Editing a nanobody against RimM

The target is ribosome maturation factor RimM from Terriglobia, possibly a single domain of it.

Target sequence: MPEPGWIVLAQVERSRGRRGEVLARNYTAGPQRFQGLTVTLFPGQVERRVESAWDHDGRLVLKLEGVDSISAAEQLRGCEVCVPKQARIPAGEGEYFYSDLVGFELTDFESGEQIGVVDGWSETGGPVLLEAGEVLVPFAASIIRDIDAAARRIRVTLPEGLRELNQ

Starting nanobody, numbered sequentially: EVQLVESGGGLVQTGDSLRLSCAASGSISSSDEMAWFRQAPGKQRELVARVLSPIMKLYADFAKVRFTISRDTAKQTVYLQMSSLRPEDTAVYYCAVRKDGREYWGQGTQVTVSS

Co-folded model of the target and the binder:
């Protein structure tokens, strides 16, 4: 069993196929959480990159780098597939995690003017607020126009007066 | 006016999965925000996940791996799928809707995860 500080994403049940794929119980929201992820297998604390992951009839199939035969895959039976608690986890289309937004540039959607860089968030009471220095931007559908994860940019439309209230 | 009824809570074992449902009565649209919050004994209420638009979801960091929020707009229902539950997930889970600047809350459903 992994120590505190690890998150269990899946548990290997058996080998699947001649290429060394494994069938696993999935503890995550879906196979998209595994794409390109480097995981740590317990017991043994062995690191492996996930080459591919997909759903087969409600079960997770993983192809792990370096696990290329039925024999190698069978050695993983019962292993837990884990990441460190602080690991960045792949999000699906349209899904966002608060901590992953830290460092994103906030810009005005219409003008392109930089408003700030996200350095935190507030969850107390009303809507979630992105924090960028002294600026507070509600993370709400009426304000967030676009999130470009590759460019690490969030484009927003602030209601008239909202920027002044933050100053 | 919106009324919210949560269901699906209960007592489960560590490692179990649980699906919470929240049905809204009254008029809500696909652009109204729906969310799940939780409050453990002696702790402040915290966001679990929020659906902000038809295609935009936001998760708290503790939920990012194990929990999934989804919405069925036709049924005016929001779901929280919780996997690999742990004792620290024990809390009252509340559904919320934000419509026209107002927040509406359900009465909550208890989730208890035993070791």
């Amino acid at each position: 069993m992994p120590e505190p500080g690890w998150i269990v994403l899946a548990q290997v049940e058996r080998s699947r196929g001649r290429r060394g794929e494994v069938l696993a119980r999935n503890y995550t929201a879906g196979p998209q959480r595994f794409q390109g992820l480097t995981v740590t297998l317990f017991p043994g604390q062995v690191e492996r990159r996930v080459e591919s992951a997909w759903d087969h009839d409600g079960r997770l199939v993983l192809k792990l780098e370096g696990v290329d035969s039925i024999s190698a895959a069978e050695q993983l039976r019962g292993c837990e597939v884990c990441v460190p608690k602080q690991a960045r986890i792949p999000a699906g289309e349209g899904e966002y995690f608060y901590s992953d937004l830290v460092g994103f540039e906030l810009t005005d959607f219409e003008s392109g003017e930089q408003i700030g860089v996200v350095d935190g968030w507030s969850e107390t009471g009303g809507p979630v607020l992105l924090e960028a220095g002294e600026v507070l931007v509600p993370f709400a559908a009426s304000i967030i126009r676009d999130i470009d994860a590759a460019a690490r940019r969030i484009r927003v439309t602030l209601p008239e007066g909202l920027r002044e209230l933050n100053q | 006016e919106v009324q919210l009824v949560e269901s699906g809570g209960g007592l489960v074992q560590t490692g179990d999965s649980l699906r919470l449902s929240c049905a809204a009565s009254g008029s809500i649209s696909s652009s109204d925000e729906m969310a799940w919050f939780r409050q453990a004994p002696g702790k402040q209420r915290e966001l679990v996940a929020r659906v902000l638009s038809p295609i935009m979801k936001l998760y708290a960091d503790f939920a990012k791996v194990r929990f999934t929020i989804s919405r069925d707009t036709a049924k005016q229902t929001v779901y929280l799928q919780m996997s690999s539950l742990r004792p620290e997930d024990t809390a009252v889970y509340y559904c919320a809707v934000r419509k026209d600047g107002r927040e509406y809350w359900g009465q909550g459903t208890q989730v208890t995860v035993s070791s």

Every structure and binding outcome here is a computational estimate, and none has been measured.

The first candidate carries Leu58Phe in the binder's CDR2, and predicted affinity is essentially unchanged. Leucine rests against the target's Tyr96, Tyr98, Val128 and Phe139. Phenylalanine keeps the aromatic neighbours and trades Val128 for Ile147, while binder Met56 loses target Ile144. This greasy patch appears to accept the ring without rewarding it, so the starting design remains the template.

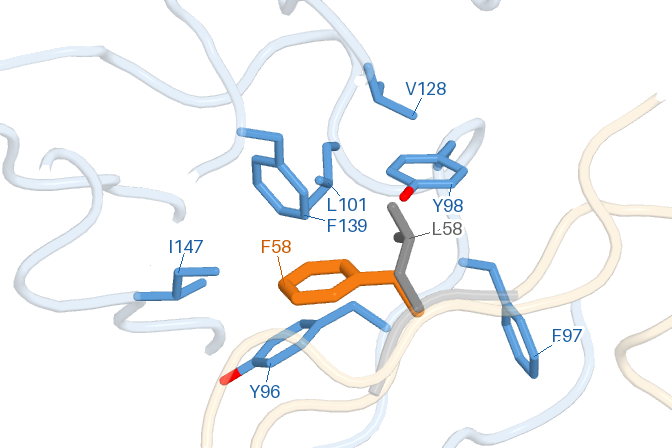
Leu58Phe near target Tyr96, Tyr98, Phe139 and Ile147, with the old side chain gray, the new one orange and target residues blue. Here and below, any dashes link polar atoms that lie close in one sampled model; the text goes by what most predictions agree on, which may be fewer bonds.

With Leu52Arg/Leu58Ser, both in CDR2, computed binding goes down. In the template, Leu52 lies against target Phe139 and Ala140, and Leu58 also meets Phe139. The candidate has no reliable placement. Putting charged and polar groups against a nonpolar surface is a plausible cause, though the edits cannot be judged separately. Neither is kept.

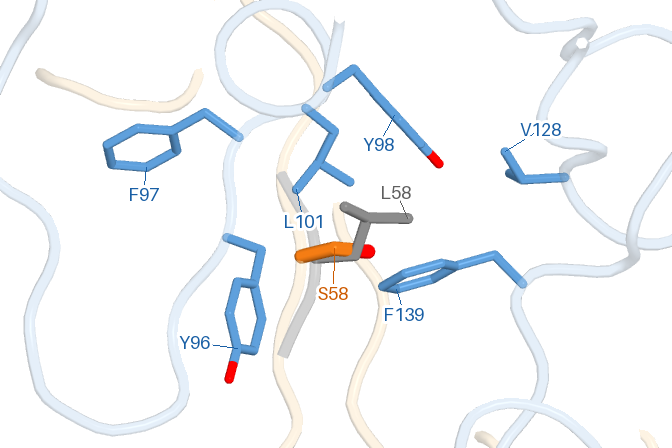
Leu58Ser laid onto the template's pose, near target Tyr96, Tyr98, Val128 and Phe139.

Leu58Gly/Tyr59Met is predicted to be harmful. The template's Tyr59, also in CDR2, hydrogen-bonds to target Glu95, leans on Glu95 and Phe97, and pairs its backbone with Tyr96 and Tyr98. The new contacts are uncertain, but glycine removes the side chain at 58 and may loosen this paired stretch. The template stays.

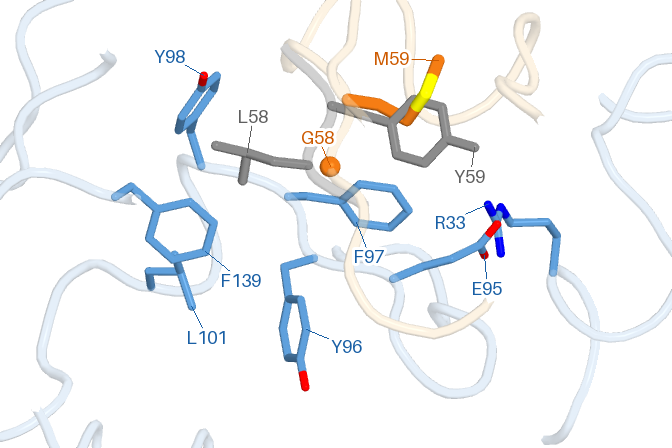
Leu58Gly/Tyr59Met laid onto the template's pose, near target Glu95, Tyr96, Phe97 and Tyr98.

Glu33Asp/Lys57Arg brings a predicted gain. In CDR1, Glu33 simply touches target Ala140, whereas the shorter aspartate hydrogen-bonds to the backbone of Ala141. In CDR2, arginine preserves the lysine's backbone pairing with target Gly94 and Tyr96, and adds a salt bridge to Glu95 and a hydrogen bond to the Glu93 backbone. Its broad, positive tip suits this acidic stretch. Either edit could contribute, and both enter the template.

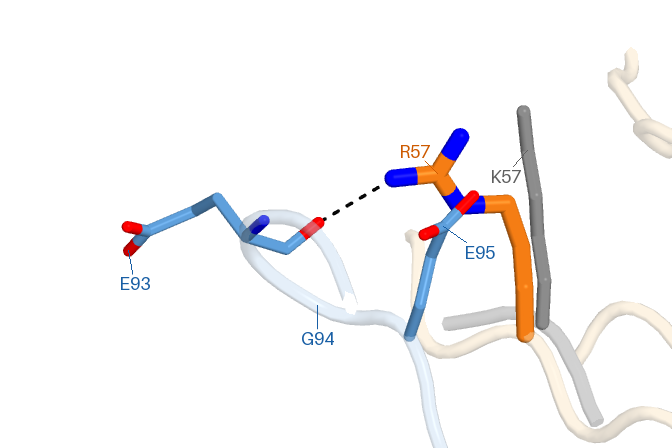
Lys57Arg beside target Glu93, Gly94 and Glu95.

After Ile55His in CDR2, the modelled interaction gets stronger. Isoleucine only grazes target Gly94, and histidine only grazes Gly94 and Tyr96. Neighbouring binder Met56 even loses contact with target Tyr96 and Ile144, so the contacts do not explain the gain. His55 is carried forward.

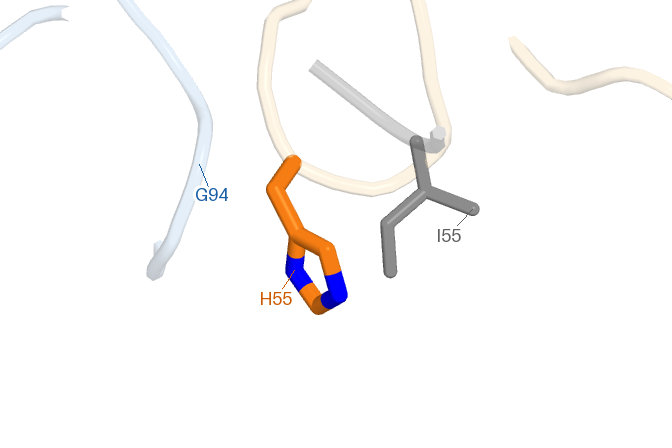
Ile55His near target Gly94, with the old binder laid onto the new pose.

For Asp33Pro/Arg57Gly, predicted affinity decreases sharply, and the candidate cannot be docked with confidence. Proline lacks the carboxylate of the residue that bonds to target Ala141, and glycine has no side chain to offer Glu93 or Glu95. Both also change the backbone's freedom, so the fault could lie at either site. The template is unchanged.

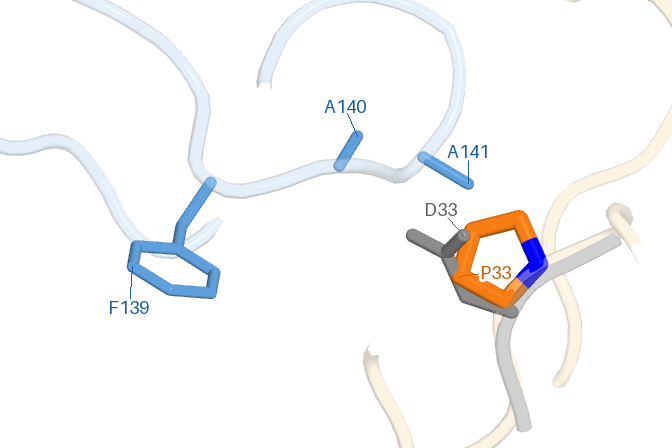
Asp33Pro laid onto the template's pose, near target Phe139, Ala140 and Ala141.

Tyr59Asn/Arg98Leu gives a large predicted loss and is set aside. The template's Tyr59 covers target Glu95 and Phe97, and its Arg98, in CDR3, rests on target Pro127. No dependable pose emerges. A small, polar asparagine would probably cover Phe97 poorly, but the arginine's removal may matter too.

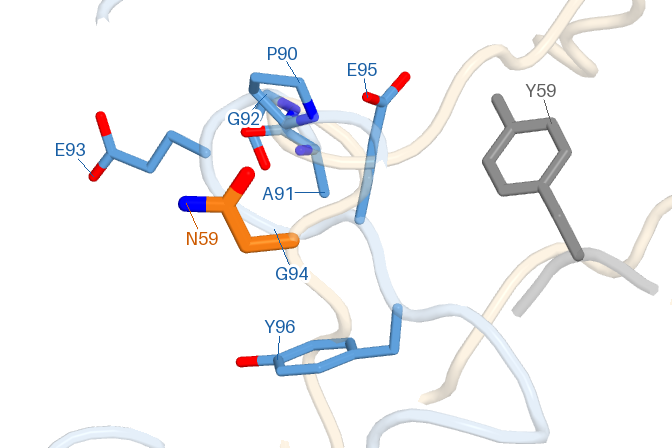
Tyr59Asn laid onto the template's pose, beside the target stretch from Pro90 to Tyr96.

Computed binding goes down steeply with Asp33Leu/Tyr59Glu, which is also dropped. The binder's placement is uncertain, leaving only the template's contacts to reason from. A leucine side chain cannot hydrogen-bond to target Ala141, and glutamate at 59 would bring a negative charge close to target Glu95. Either could account for the result.

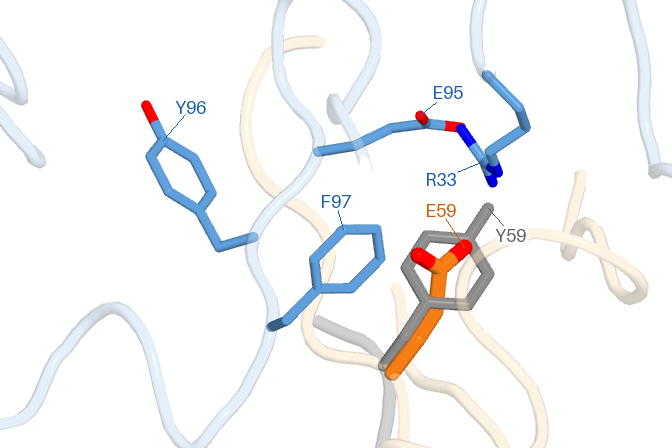
Tyr59Glu laid onto the template's pose, near target Arg33, Glu95, Tyr96 and Phe97.

Asp33Ser/Arg98Tyr makes the modelled interaction weaker. The binder's new tyrosine keeps target Pro127 and reaches Ala140, but serine makes no lasting contact where aspartate held Ala140 and Ala141. Binder Asp61 also loses a hydrogen bond to the backbone of target Tyr98. The extra packing seems not to repay these losses, and the template stands.

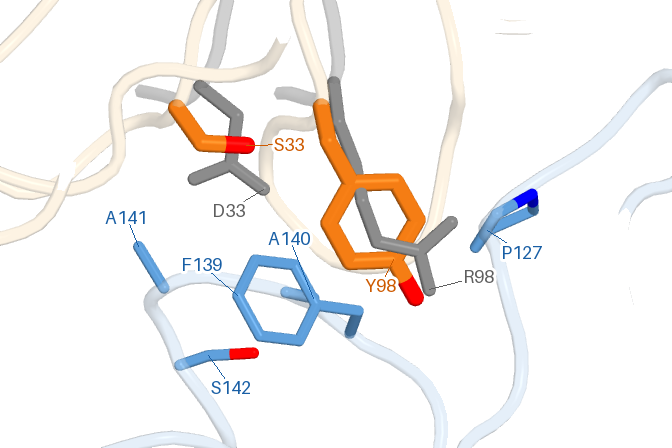
Asp33Ser/Arg98Tyr near target Pro127, Phe139, Ala140 and Ala141.

Leu52Trp/Leu58Trp is predicted to be very harmful. In the template, Leu52 fits against target Phe139, Ala140, Ala141 and Ile144, and Leu58 against Tyr96, Tyr98 and Phe139. The candidate finds no convincing arrangement. Tryptophan is largely hydrophobic, but two such bulky rings around the same phenylalanine may not fit. Both leucines stay.

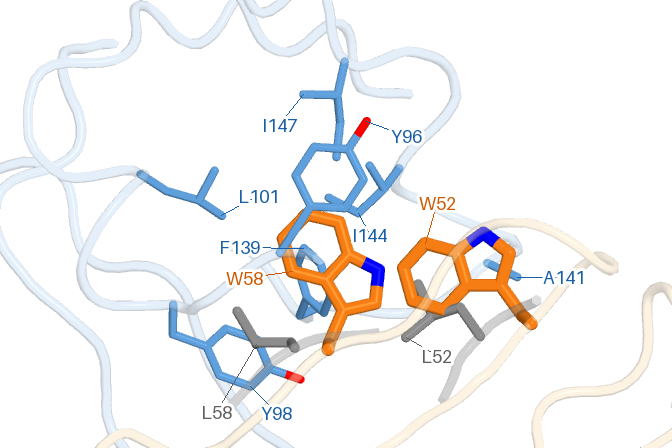
Leu52Trp/Leu58Trp near target Tyr96, Tyr98, Phe139, Ala141 and Ile144.

Asp33Glu restores the starting residue, and predicted affinity decreases. Glutamate still hydrogen-bonds to the backbone of target Ala141 but gives up the close packing on Ala140 and Ala141. Elsewhere, binder Met56 takes over target Ile144 from Leu52, and the salt bridge from binder Arg57 to target Glu95 disappears. The charge is the same, which suggests that the shorter side chain seats the binder better. Asp33 is retained.

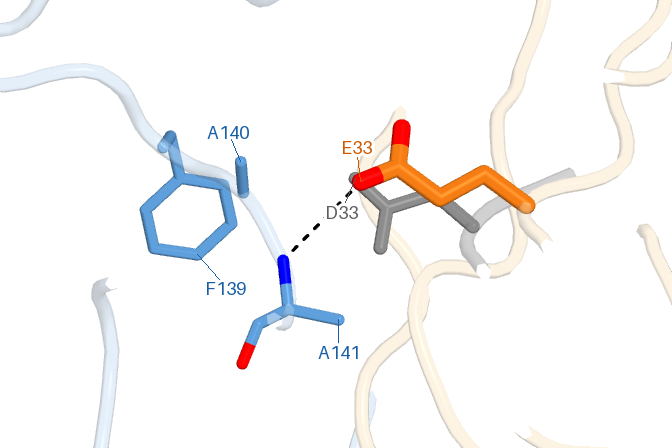
Asp33Glu beside target Phe139, Ala140 and Ala141.

With His55Asp/Tyr59Leu, computed binding goes up. Aspartate, like histidine, only brushes target Gly94 and Tyr96. Leucine keeps the tyrosine's packing on target Glu95 and Phe97 and its backbone pairing with Tyr96, but loses the hydrogen bonds to Glu95 and Tyr98. Binder framework residue Thr68 now bonds to Glu95 instead, and binder Met56 regains target Ile144. The aromatic ring at 59 is evidently dispensable in this setting, though neither edit can be credited alone. This candidate becomes the template.

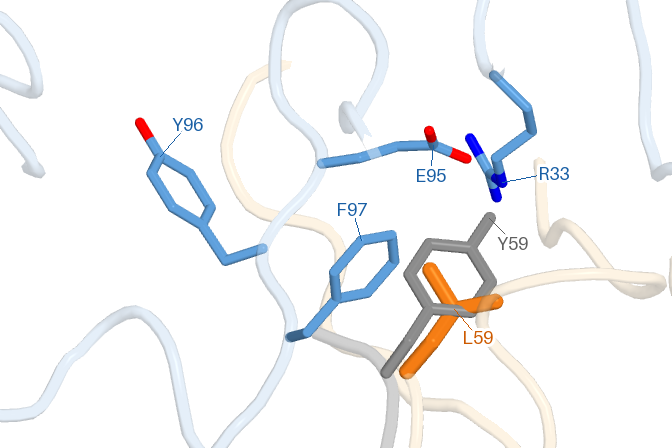
Tyr59Leu near target Arg33, Glu95, Tyr96 and Phe97.

Arg57Tyr produces a large predicted loss. In this template, arginine no longer forms the salt bridge, but it still lies along target Glu95, bonds to the Glu93 backbone and pairs with Gly94 and Tyr96. With tyrosine there is no trustworthy pose. A stiff, neutral ring is probably a poor match for an acidic stretch that accepts long, flexible lysine and arginine. Arg57 stays.

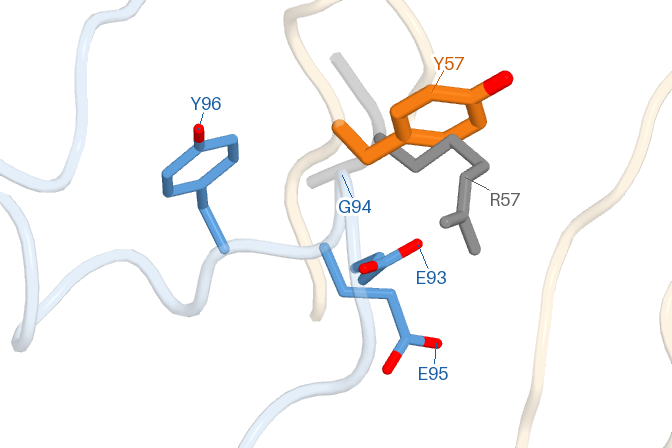
Arg57Tyr laid onto the template's pose, near target Glu93, Gly94, Glu95 and Tyr96.

The modelled interaction gets much weaker with Leu58Met. Leucine nestles among target Tyr96, Phe97, Tyr98 and Phe139, whereas methionine keeps only Tyr98 and the binder shifts position. Since phenylalanine is tolerated in the starting design, hydrophobicity alone seems insufficient: a branch or flat ring may fill this site better than a slender, flexible chain. The edit is discarded.

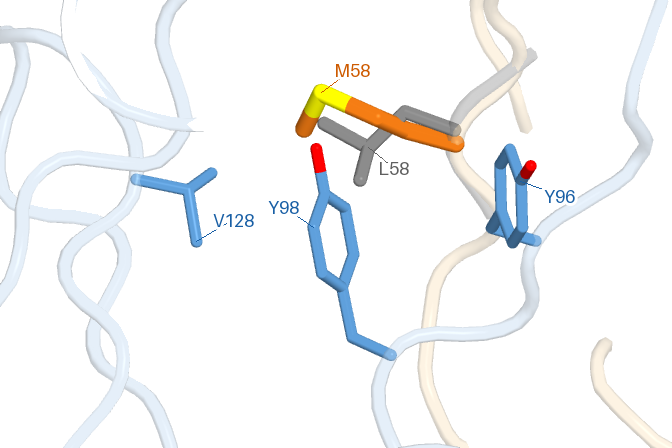
Leu58Met near target Tyr96, Tyr98 and Val128, with the old binder laid onto the new pose.

Ser31Ile in CDR1 is predicted to be harmless, with no real gain. Serine skims target Ala141, and isoleucine has no persistent partner. Nearby, binder Asp33 loses its packing on target Ala140 and Ala141 without an evident cost, so that packing may not fully explain the preference for aspartate. The template keeps Ser31.

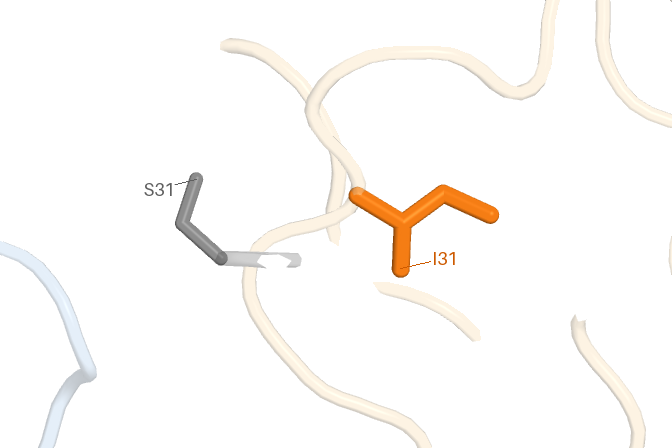
Ser31Ile with the old binder laid onto the new pose, and no target residue close enough to draw.

The best design is the His55Asp/Tyr59Leu candidate, which differs from the start by Glu33Asp/Ile55Asp/Lys57Arg/Tyr59Leu. Its predicted binding is far stronger than the starting design's, and its interface is modelled with confidence.

Final sequence: EVQLVESGGGLVQTGDSLRLSCAASGSISSSDDMAWFRQAPGKQRELVARVLSPDMRLLADFAKVRFTISRDTAKQTVYLQMSSLRPEDTAVYYCAVRKDGREYWGQGTQVTVSS

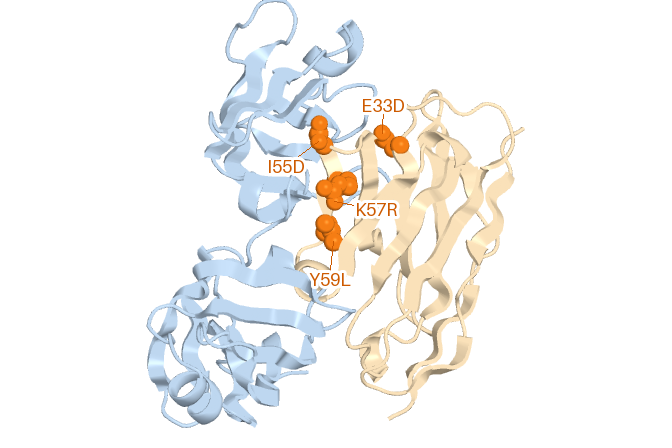
The whole final complex, with the target pale blue, the binder pale orange and the side chains that differ from the start as orange spheres.

The predictions favor a binder whose CDR2 pairs its backbone with target Gly94 and Tyr96 and presents well-fitted side chains on either side. Binder position 57 is best served by a long, positive residue, here arginine, facing target Glu93 and Glu95. Position 58 favors leucine, or tolerates phenylalanine, among target Tyr96, Tyr98 and Phe139. Leucine or tyrosine at 59 covers target Phe97, Leu52 covers Phe139 to Ala141 and Ile144, and Met56 lies along Ile144 to Ile147. In CDR1, aspartate at 33 is preferred to glutamate beside the backbone of target Ala141.

The binder's framework also carries part of the modelled interface, with Asp61 on target Ser99, Lys64 on Arg33, Ile89 and Phe97, and Val65 on Thr28 and Ala29, although these positions are untested. Binder positions 31 and 55 sit at the margin, and the gains that accompany polar residues at 55 have no clear contact behind them.

The clearest edits to avoid, each predicted to be harmful on its own, are Leu58Met, Arg57Tyr and Asp33Glu. Paired edits also argue, less directly, against glycine at 57 or 58, polar residues or tryptophan at 52 and 58, asparagine, glutamate or methionine at 59, and giving up the acid at 33 or the arginine at binder position 98.